The target was the small ribosomal subunit protein uS8 from the Parcubacteria group. Its site was a patch of loops and helices, mixing charged side chains with an exposed tyrosine, and the binder was an antibody Fv. Every structure and outcome here was computed from a predicted interface, and none was measured.

Target sequence: MHDPIADMLISIKNAGNAGKSTAVVPFSKMKETIATVLFQNGFIASYAKKGKKVVKTLELGIAFDGKQPRVANVARVSKPSKRVYIKAAEIKLVKNGYGLLVLSTPKGVMTGAEARKAQVGGEALFKIW

Starting antibody: VH: QVQLVQSGAEVKKPGASVKVSCKAFGYTFTDYGMHWVRQAPGQGLEWVGWINTFDGDTRYAQKFQGRVTMTRDTSISTAYMELSRLRSDDTAVYYCARWYTDGEIEALDYWGQGTMVTVSS VL: DIQMTQSPSSVSASVGDRVTIACQASQSILDKLNWYQQRPGKAPQLLIYKASNLASGVPSRFSGSGSGTDFTLTINSLQPEDFATYYCQQNLAQRGTFGGGTKLEIK

Backbone model:
Amino acid sequence: MHDPIADMLISIKNAGNAGKSTAVVPFSKMKETIATVLFQNGFIASYAKKGKKVVKTLELGIAFDGKQPRVANVARVSKPSKRVYIKAAEIKLVKNGYGLLVLSTPKGVMTGAEARKAQVGGEALFKIW
Amino acid sequence: QVQLVQSGAEVKKPGASVKVSCKAFGYTFTDYGMHWVRQAPGQGLEWVGWINTFDGDTRYAQKFQGRVTMTRDTSISTAYMELSRLRSDDTAVYYCARWYTDGEIEALDYWGQGTMVTVSS
Amino acid sequence: DIQMTQSPSSVSASVGDRVTIACQASQSILDKLNWYQQRPGKAPQLLIYKASNLASGVPSRFSGSGSGTDFTLTINSLQPEDFATYYCQQNLAQRGTFGGGTKLEIK
């Protein structure tokens, strides 16, 4: 069973640890949506859809704080084999707000803080910090 | 209603250590991180570090690595900053400040009153 | 590390004037910039978050703008209580780097 979200997250972490400026993953609309949330919150430096009609990739710019990568670690919460849903009231900050919980909600893919403020629950996709 | 109350002023000699406390009122202490920021007389704000009040994880500014230790006691909603091997240029007001976030705001929204630490021979 | 540069370091102005304070980041910080006001002898207070949003209770004569590397704080119709030092802070990196401050002196 493939987990493309987990693969994307691991690629970001590994690229940062290796000092690389980019990570390239196979394109999907879900990955692009996640990349938007990560970019808006400073966890990646850029993202761009690349490639020809048949073979599409998503190029992710790696964010650094000086020489240290912005992404220290990732944790998959909901998996294809076991989905995890949480209510808005149960959402807690990741690393007291320095990390990010990303959810899929009826109002779209968003951060835990956004979901809690909007009073919506959803599928807890992953944590990143 | 949110309030951060810091311990009183300290006078120390070079080489000593100081431990400043910051007690939180009016909110769930472990829900928000705590930053420490200092200000030397007539100077700007300088970030010292932060602590995750829930799990105790810390990050320090590079210039303080090896000299600063941040801790907390969740049972009394109190954060601590200890600075060792004090030098005269550590003379400053030391502030604790709460890191607030709600999906829109991400900022140091409440600050303690400050603790003056004077290092003189 | 991200460097934050504020200018001017000080400014003298009269009540009623319009004052603009600049803050520049050494690399893009998106809109992750806060402004704080520190009155003499007091702790800093949050003034603006996310580059342009007023914190609760902040008068509408304050405004912020900018994104990326260049940001401004504007005070329209300066009041006597605006005598203070203003600091920008980036919060893209969890370290929370501050600018050097701008001291606003009223007449």

Residues are numbered sequentially along each chain. Antibody residues carry VH or VL, and the rest belong to the target.

With VH G103S in place, predicted binding was weaker than for the starting design. The CDR-H3 glycine had grazed target Ala113 and Glu114, and the serine variant could not be placed reliably. The loop may need glycine's small size or flexibility here.

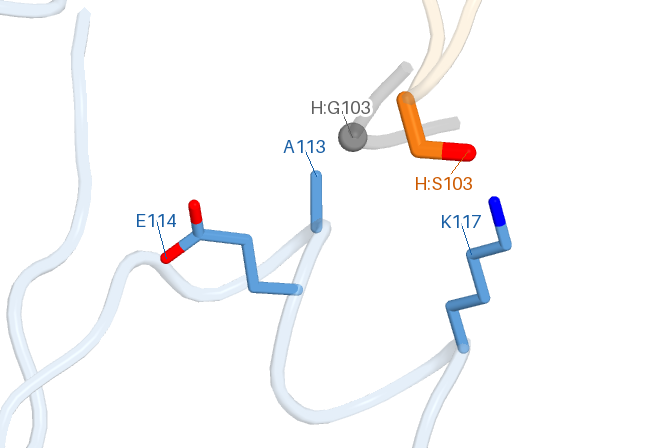
VH G103S is shown with target Ala113, Glu114 and Lys117, the old side chain in gray, the new in orange and the target's residues in blue. Only one of the repeated predictions is pictured each time, with dashes for its possible hydrogen bonds; only those that persist from model to model count as bonds in the text.

Versus the starting design, VH T101V was predicted to bind far better, and it was kept. Threonine had rested against target Leu93, while valine reached both Leu93 and Gly97. Valine has a methyl where threonine has a hydroxyl, which probably suited the greasy leucine next door.

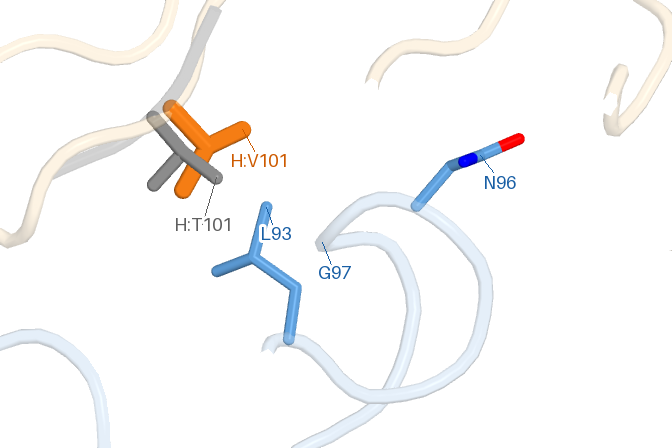
VH T101V is shown with target Leu93, Asn96 and Gly97.

The sequence containing VH H35V bound more loosely in the model than the best design so far. This CDR-H1 histidine had lain against target Tyr98 and hydrogen-bonded to it. Valine, shorter and unable to form that bond, hardly reached the tyrosine, which likely explains the drop.

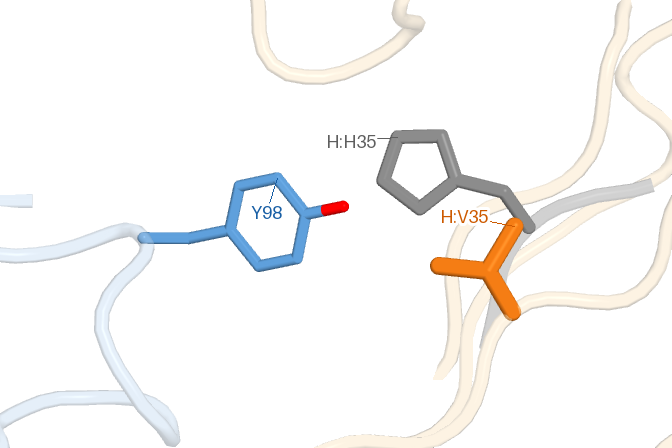
VH H35V is shown with target Tyr98.

The binder bearing VH E104L was expected to stick less well than the best design so far. The CDR-H3 glutamate had formed a salt bridge with target Lys117, whereas uncharged leucine found no lasting partner. VH His35 and VH Trp99 also lost hold of Tyr98, so the cost may have spread beyond the charge pair.

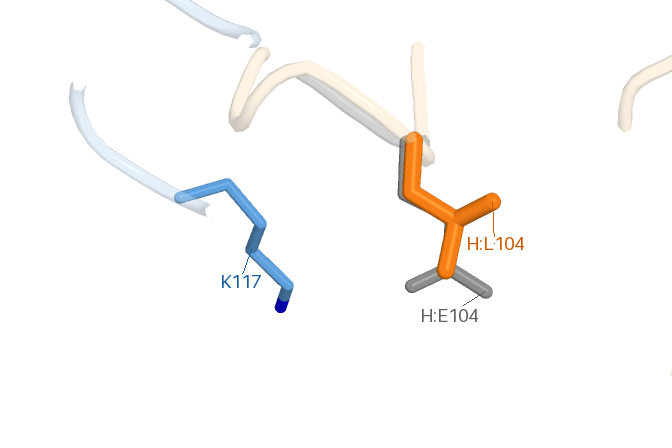
VH E104L is shown with target Lys117.

With VH H35K in place, predicted binding was about the same as for the best design so far. Lysine kept none of histidine's contacts with target Tyr98, but VH Arg59 now met the ring and hydrogen-bonded to the tyrosine. That replacement, absent from the valine variant, suggests that Tyr98 needed a partner but not necessarily histidine.

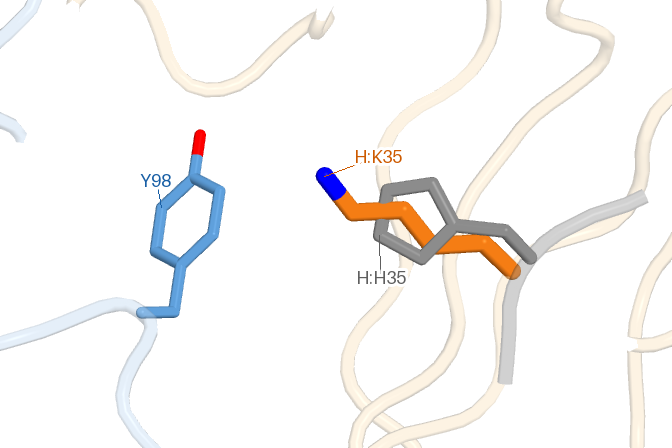
VH H35K is shown with target Tyr98.

Versus the best design so far, VH E104Y was predicted to bind worse. Tyrosine still leaned on target Lys117, but the salt bridge was gone, as was a hydrogen bond from VH Thr53 to Asn96. Together with the leucine variant, this pointed to negative charge as the useful feature here.

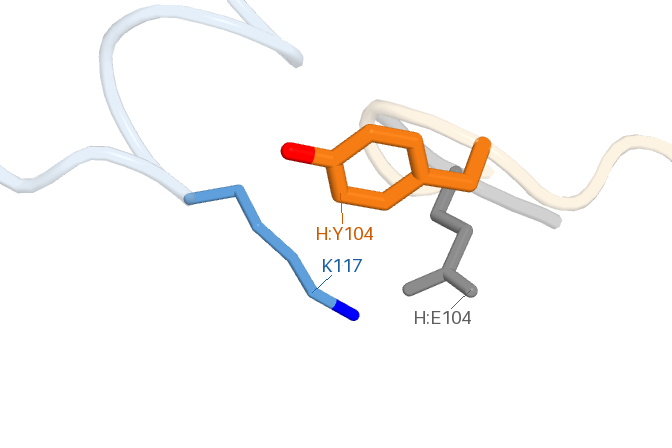
VH E104Y is shown with target Lys117.

The sequence containing VH R59G was modelled as binding more loosely than the best design so far. The CDR-H2 arginine had only skimmed target Asp65, Gln68 and Ala72, and glycine made no consistent contact. Such light contacts explain little, though arginine's charge may have helped near Asp65.

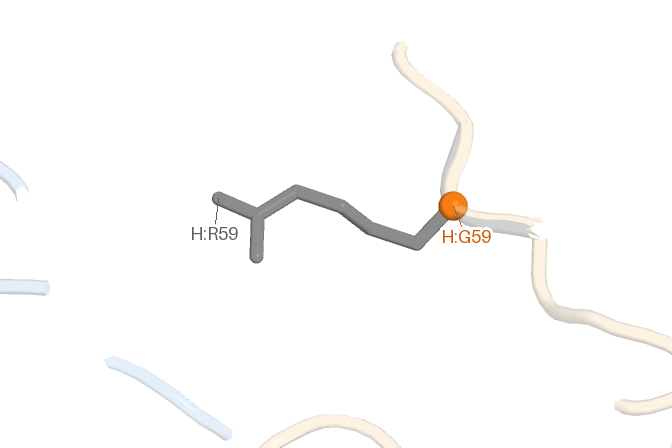
VH R59G is shown with the old binder laid onto the new pose and no target residue close enough to draw.

The binder bearing VH N52L was expected to hold the target less well than the best design so far. Leucine preserved asparagine's contacts with target Lys95 and Asn96 and added Tyr98. However, VH His35 stopped packing against Tyr98 and VH Asp102 lost its salt bridge to Lys117, perhaps outweighing the local gain.

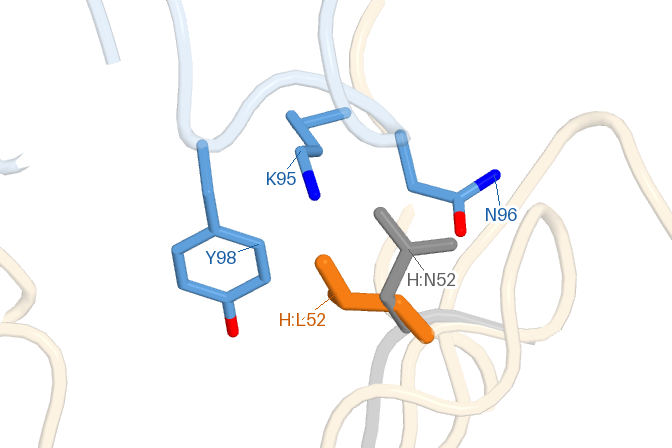
VH N52L is shown with target Lys95, Asn96 and Tyr98.

With VH D55P/VL L92A in place, predicted binding was far weaker than for the best design so far. The aspartate had formed a salt bridge with target Lys95, and the leucine had covered Gly42. The variant had no dependable binding pose. Lost charge, proline's rigidity and alanine's shorter reach could all have contributed, and the pair could not separate them.

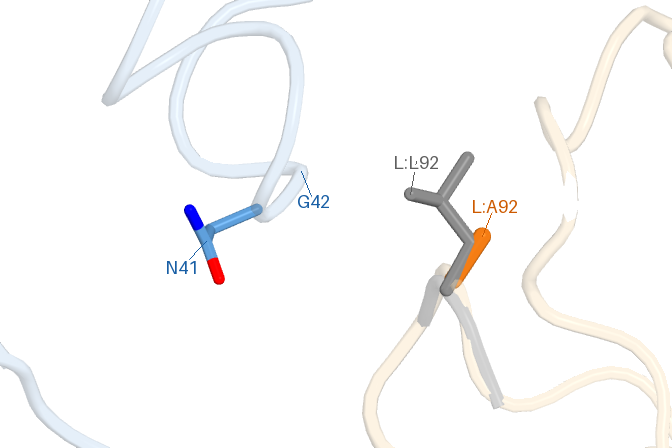
VL L92A is shown with target Asn41 and Gly42, the variant laid onto the earlier design's pose.

Versus the best design so far, VL A93R was predicted to bind better, and it was carried forward alongside VH T101V. The CDR-L3 alanine had lacked a steady contact in the preceding design, while the longer arginine brushed target Gly42, Ala45, Ala63, Phe64 and Asp65. Meanwhile, VH Arg59 took over Tyr98 from VH His35 and VH Trp99. The gain may reflect that rearrangement, positive charge near Asp65, or both.

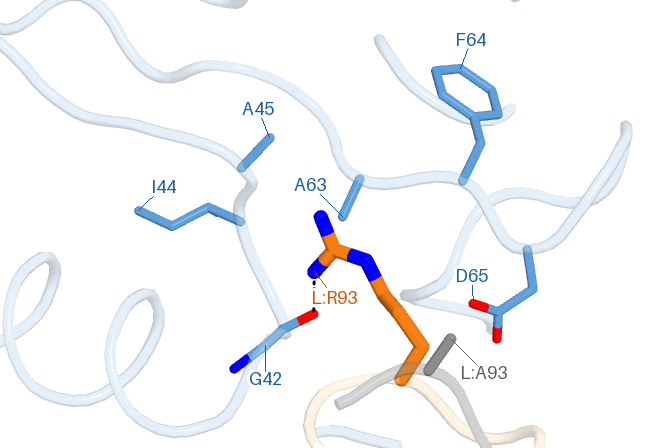
VL A93R is shown with target Gly42, Ile44, Ala45, Ala63, Phe64 and Asp65.

The sequence containing VH D55N bound far more loosely in the model than the best design so far, and its pose was uncertain. Asparagine has nearly aspartate's shape but no charge, so the salt bridge to target Lys95 appeared to be an anchor. Its loss could also account for the earlier proline result.

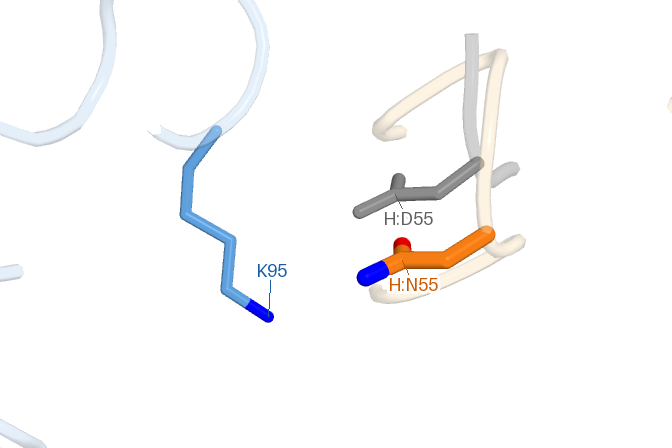
VH D55N is shown with target Lys95.

The binder bearing VH F54D/VL Q94P was expected to stick better than the best design so far, and both substitutions were kept. VH position 54 only grazed target Asn96, before and after. In VL, proline gave up glutamine's hydrogen bond and packing with Asp65, stayed against Tyr98 and added Arg70. VL Arg95 gained a salt bridge to Asp65, although the like-charged VL Asp1 also came near that residue. Proline may have reshaped CDR-L3 favorably, but neither substitution was tested alone.

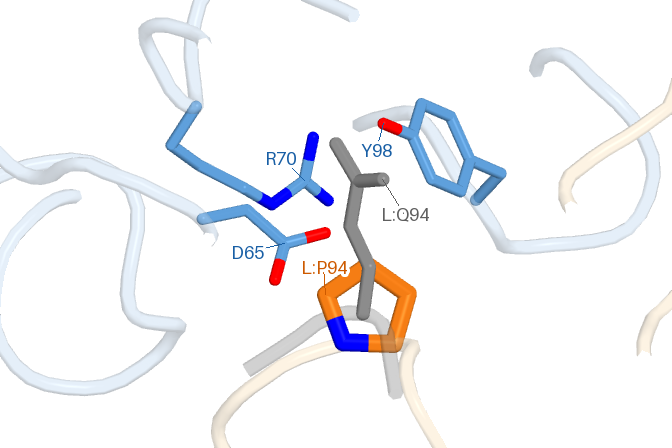
VL Q94P is shown with target Asp65, Arg70 and Tyr98.

With VH G33H in place, predicted binding was far weaker than for the best design so far. Glycine had scarcely met target Asn96, whereas histidine pressed against Asn96 and Tyr98 and hydrogen-bonded to the Lys95 backbone. Yet VH Asp31 and VH Thr53 lost their backbone hydrogen bonds to Asn96, while VH Asn52 gained a bond to it. The added bulk probably disturbed a close fit around this target residue.

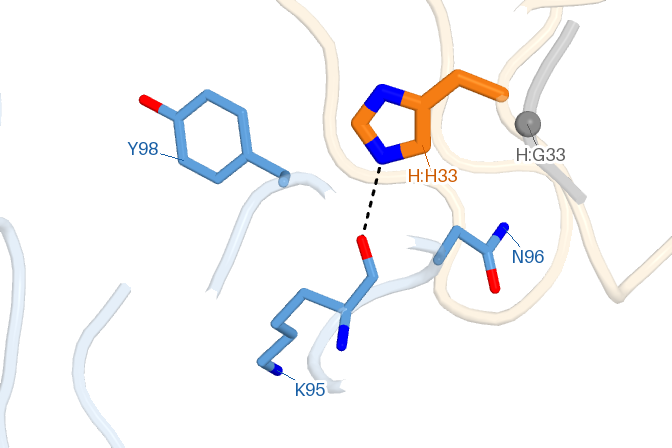
VH G33H is shown with target Lys95, Asn96 and Tyr98.

Versus the best design so far, VL L30Y was predicted to bind far worse. The CDR-L1 leucine had nestled against target Phe39 and Gln40, and tyrosine retained only Phe39. A large, flat ring may fit this helix poorly, though the lost contact hardly explains so large a drop.

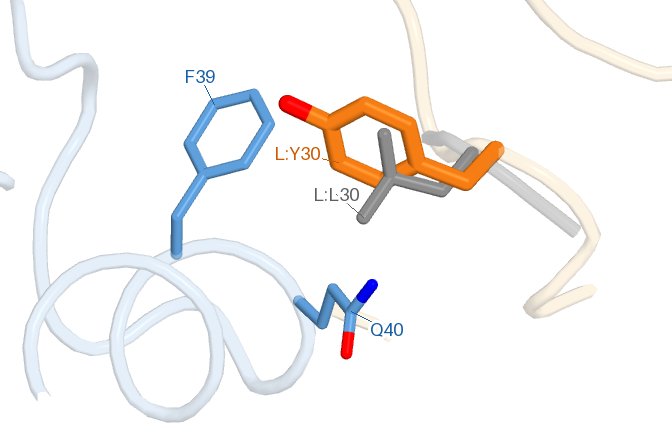
VL L30Y is shown with target Phe39 and Gln40.

The best design overall combined VH F54D/T101V with VL A93R/Q94P. Its interface was modelled with confidence, and it was predicted to bind far better than the start.

Final antibody: VH: QVQLVQSGAEVKKPGASVKVSCKAFGYTFTDYGMHWVRQAPGQGLEWVGWINTDDGDTRYAQKFQGRVTMTRDTSISTAYMELSRLRSDDTAVYYCARWYVDGEIEALDYWGQGTMVTVSS VL: DIQMTQSPSSVSASVGDRVTIACQASQSILDKLNWYQQRPGKAPQLLIYKASNLASGVPSRFSGSGSGTDFTLTINSLQPEDFATYYCQQNLRPRGTFGGGTKLEIK

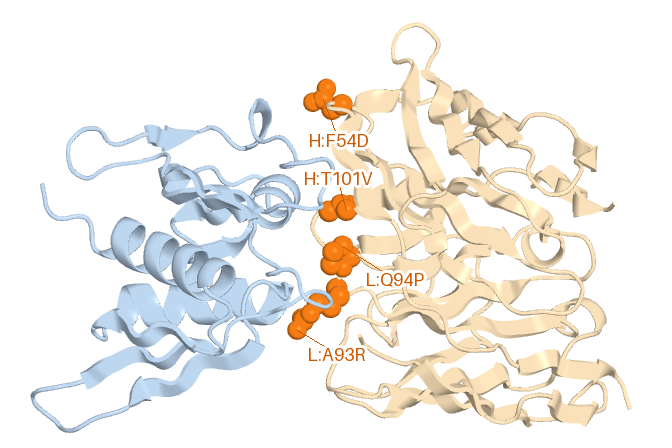
The whole final complex is shown with the target in pale blue, the binder in pale orange and the side chains that differ from the start as orange spheres.

For this target, the predictions favored acidic residues facing its lysines: VH Asp55 for Lys95, and VH Glu104, accompanied by VH Asp102, for Lys117. They favored aliphatic side chains at VH Val101 against Leu93 and at VL Leu30 against Phe39 and Gln40. Tyr98 seemed to want both packing and a hydrogen bond, finally supplied by VH Arg59, with VH Trp50 and VL Pro94 alongside. Arginines suited the loop around Phe64 and Asp65, where VL Arg93 bonded to the backbone and VH Arg59 and VL Arg95 formed salt bridges.

The predictions argued against neutralizing VH Asp55 or VH Glu104, removing the side chain of VH Arg59, or putting tyrosine at VL position 30. They also favored leaving glycine at VH positions 33 and 103 and asparagine at VH position 52. Around Asn96, substitutions that added contacts of their own at the expense of existing ones fared worse.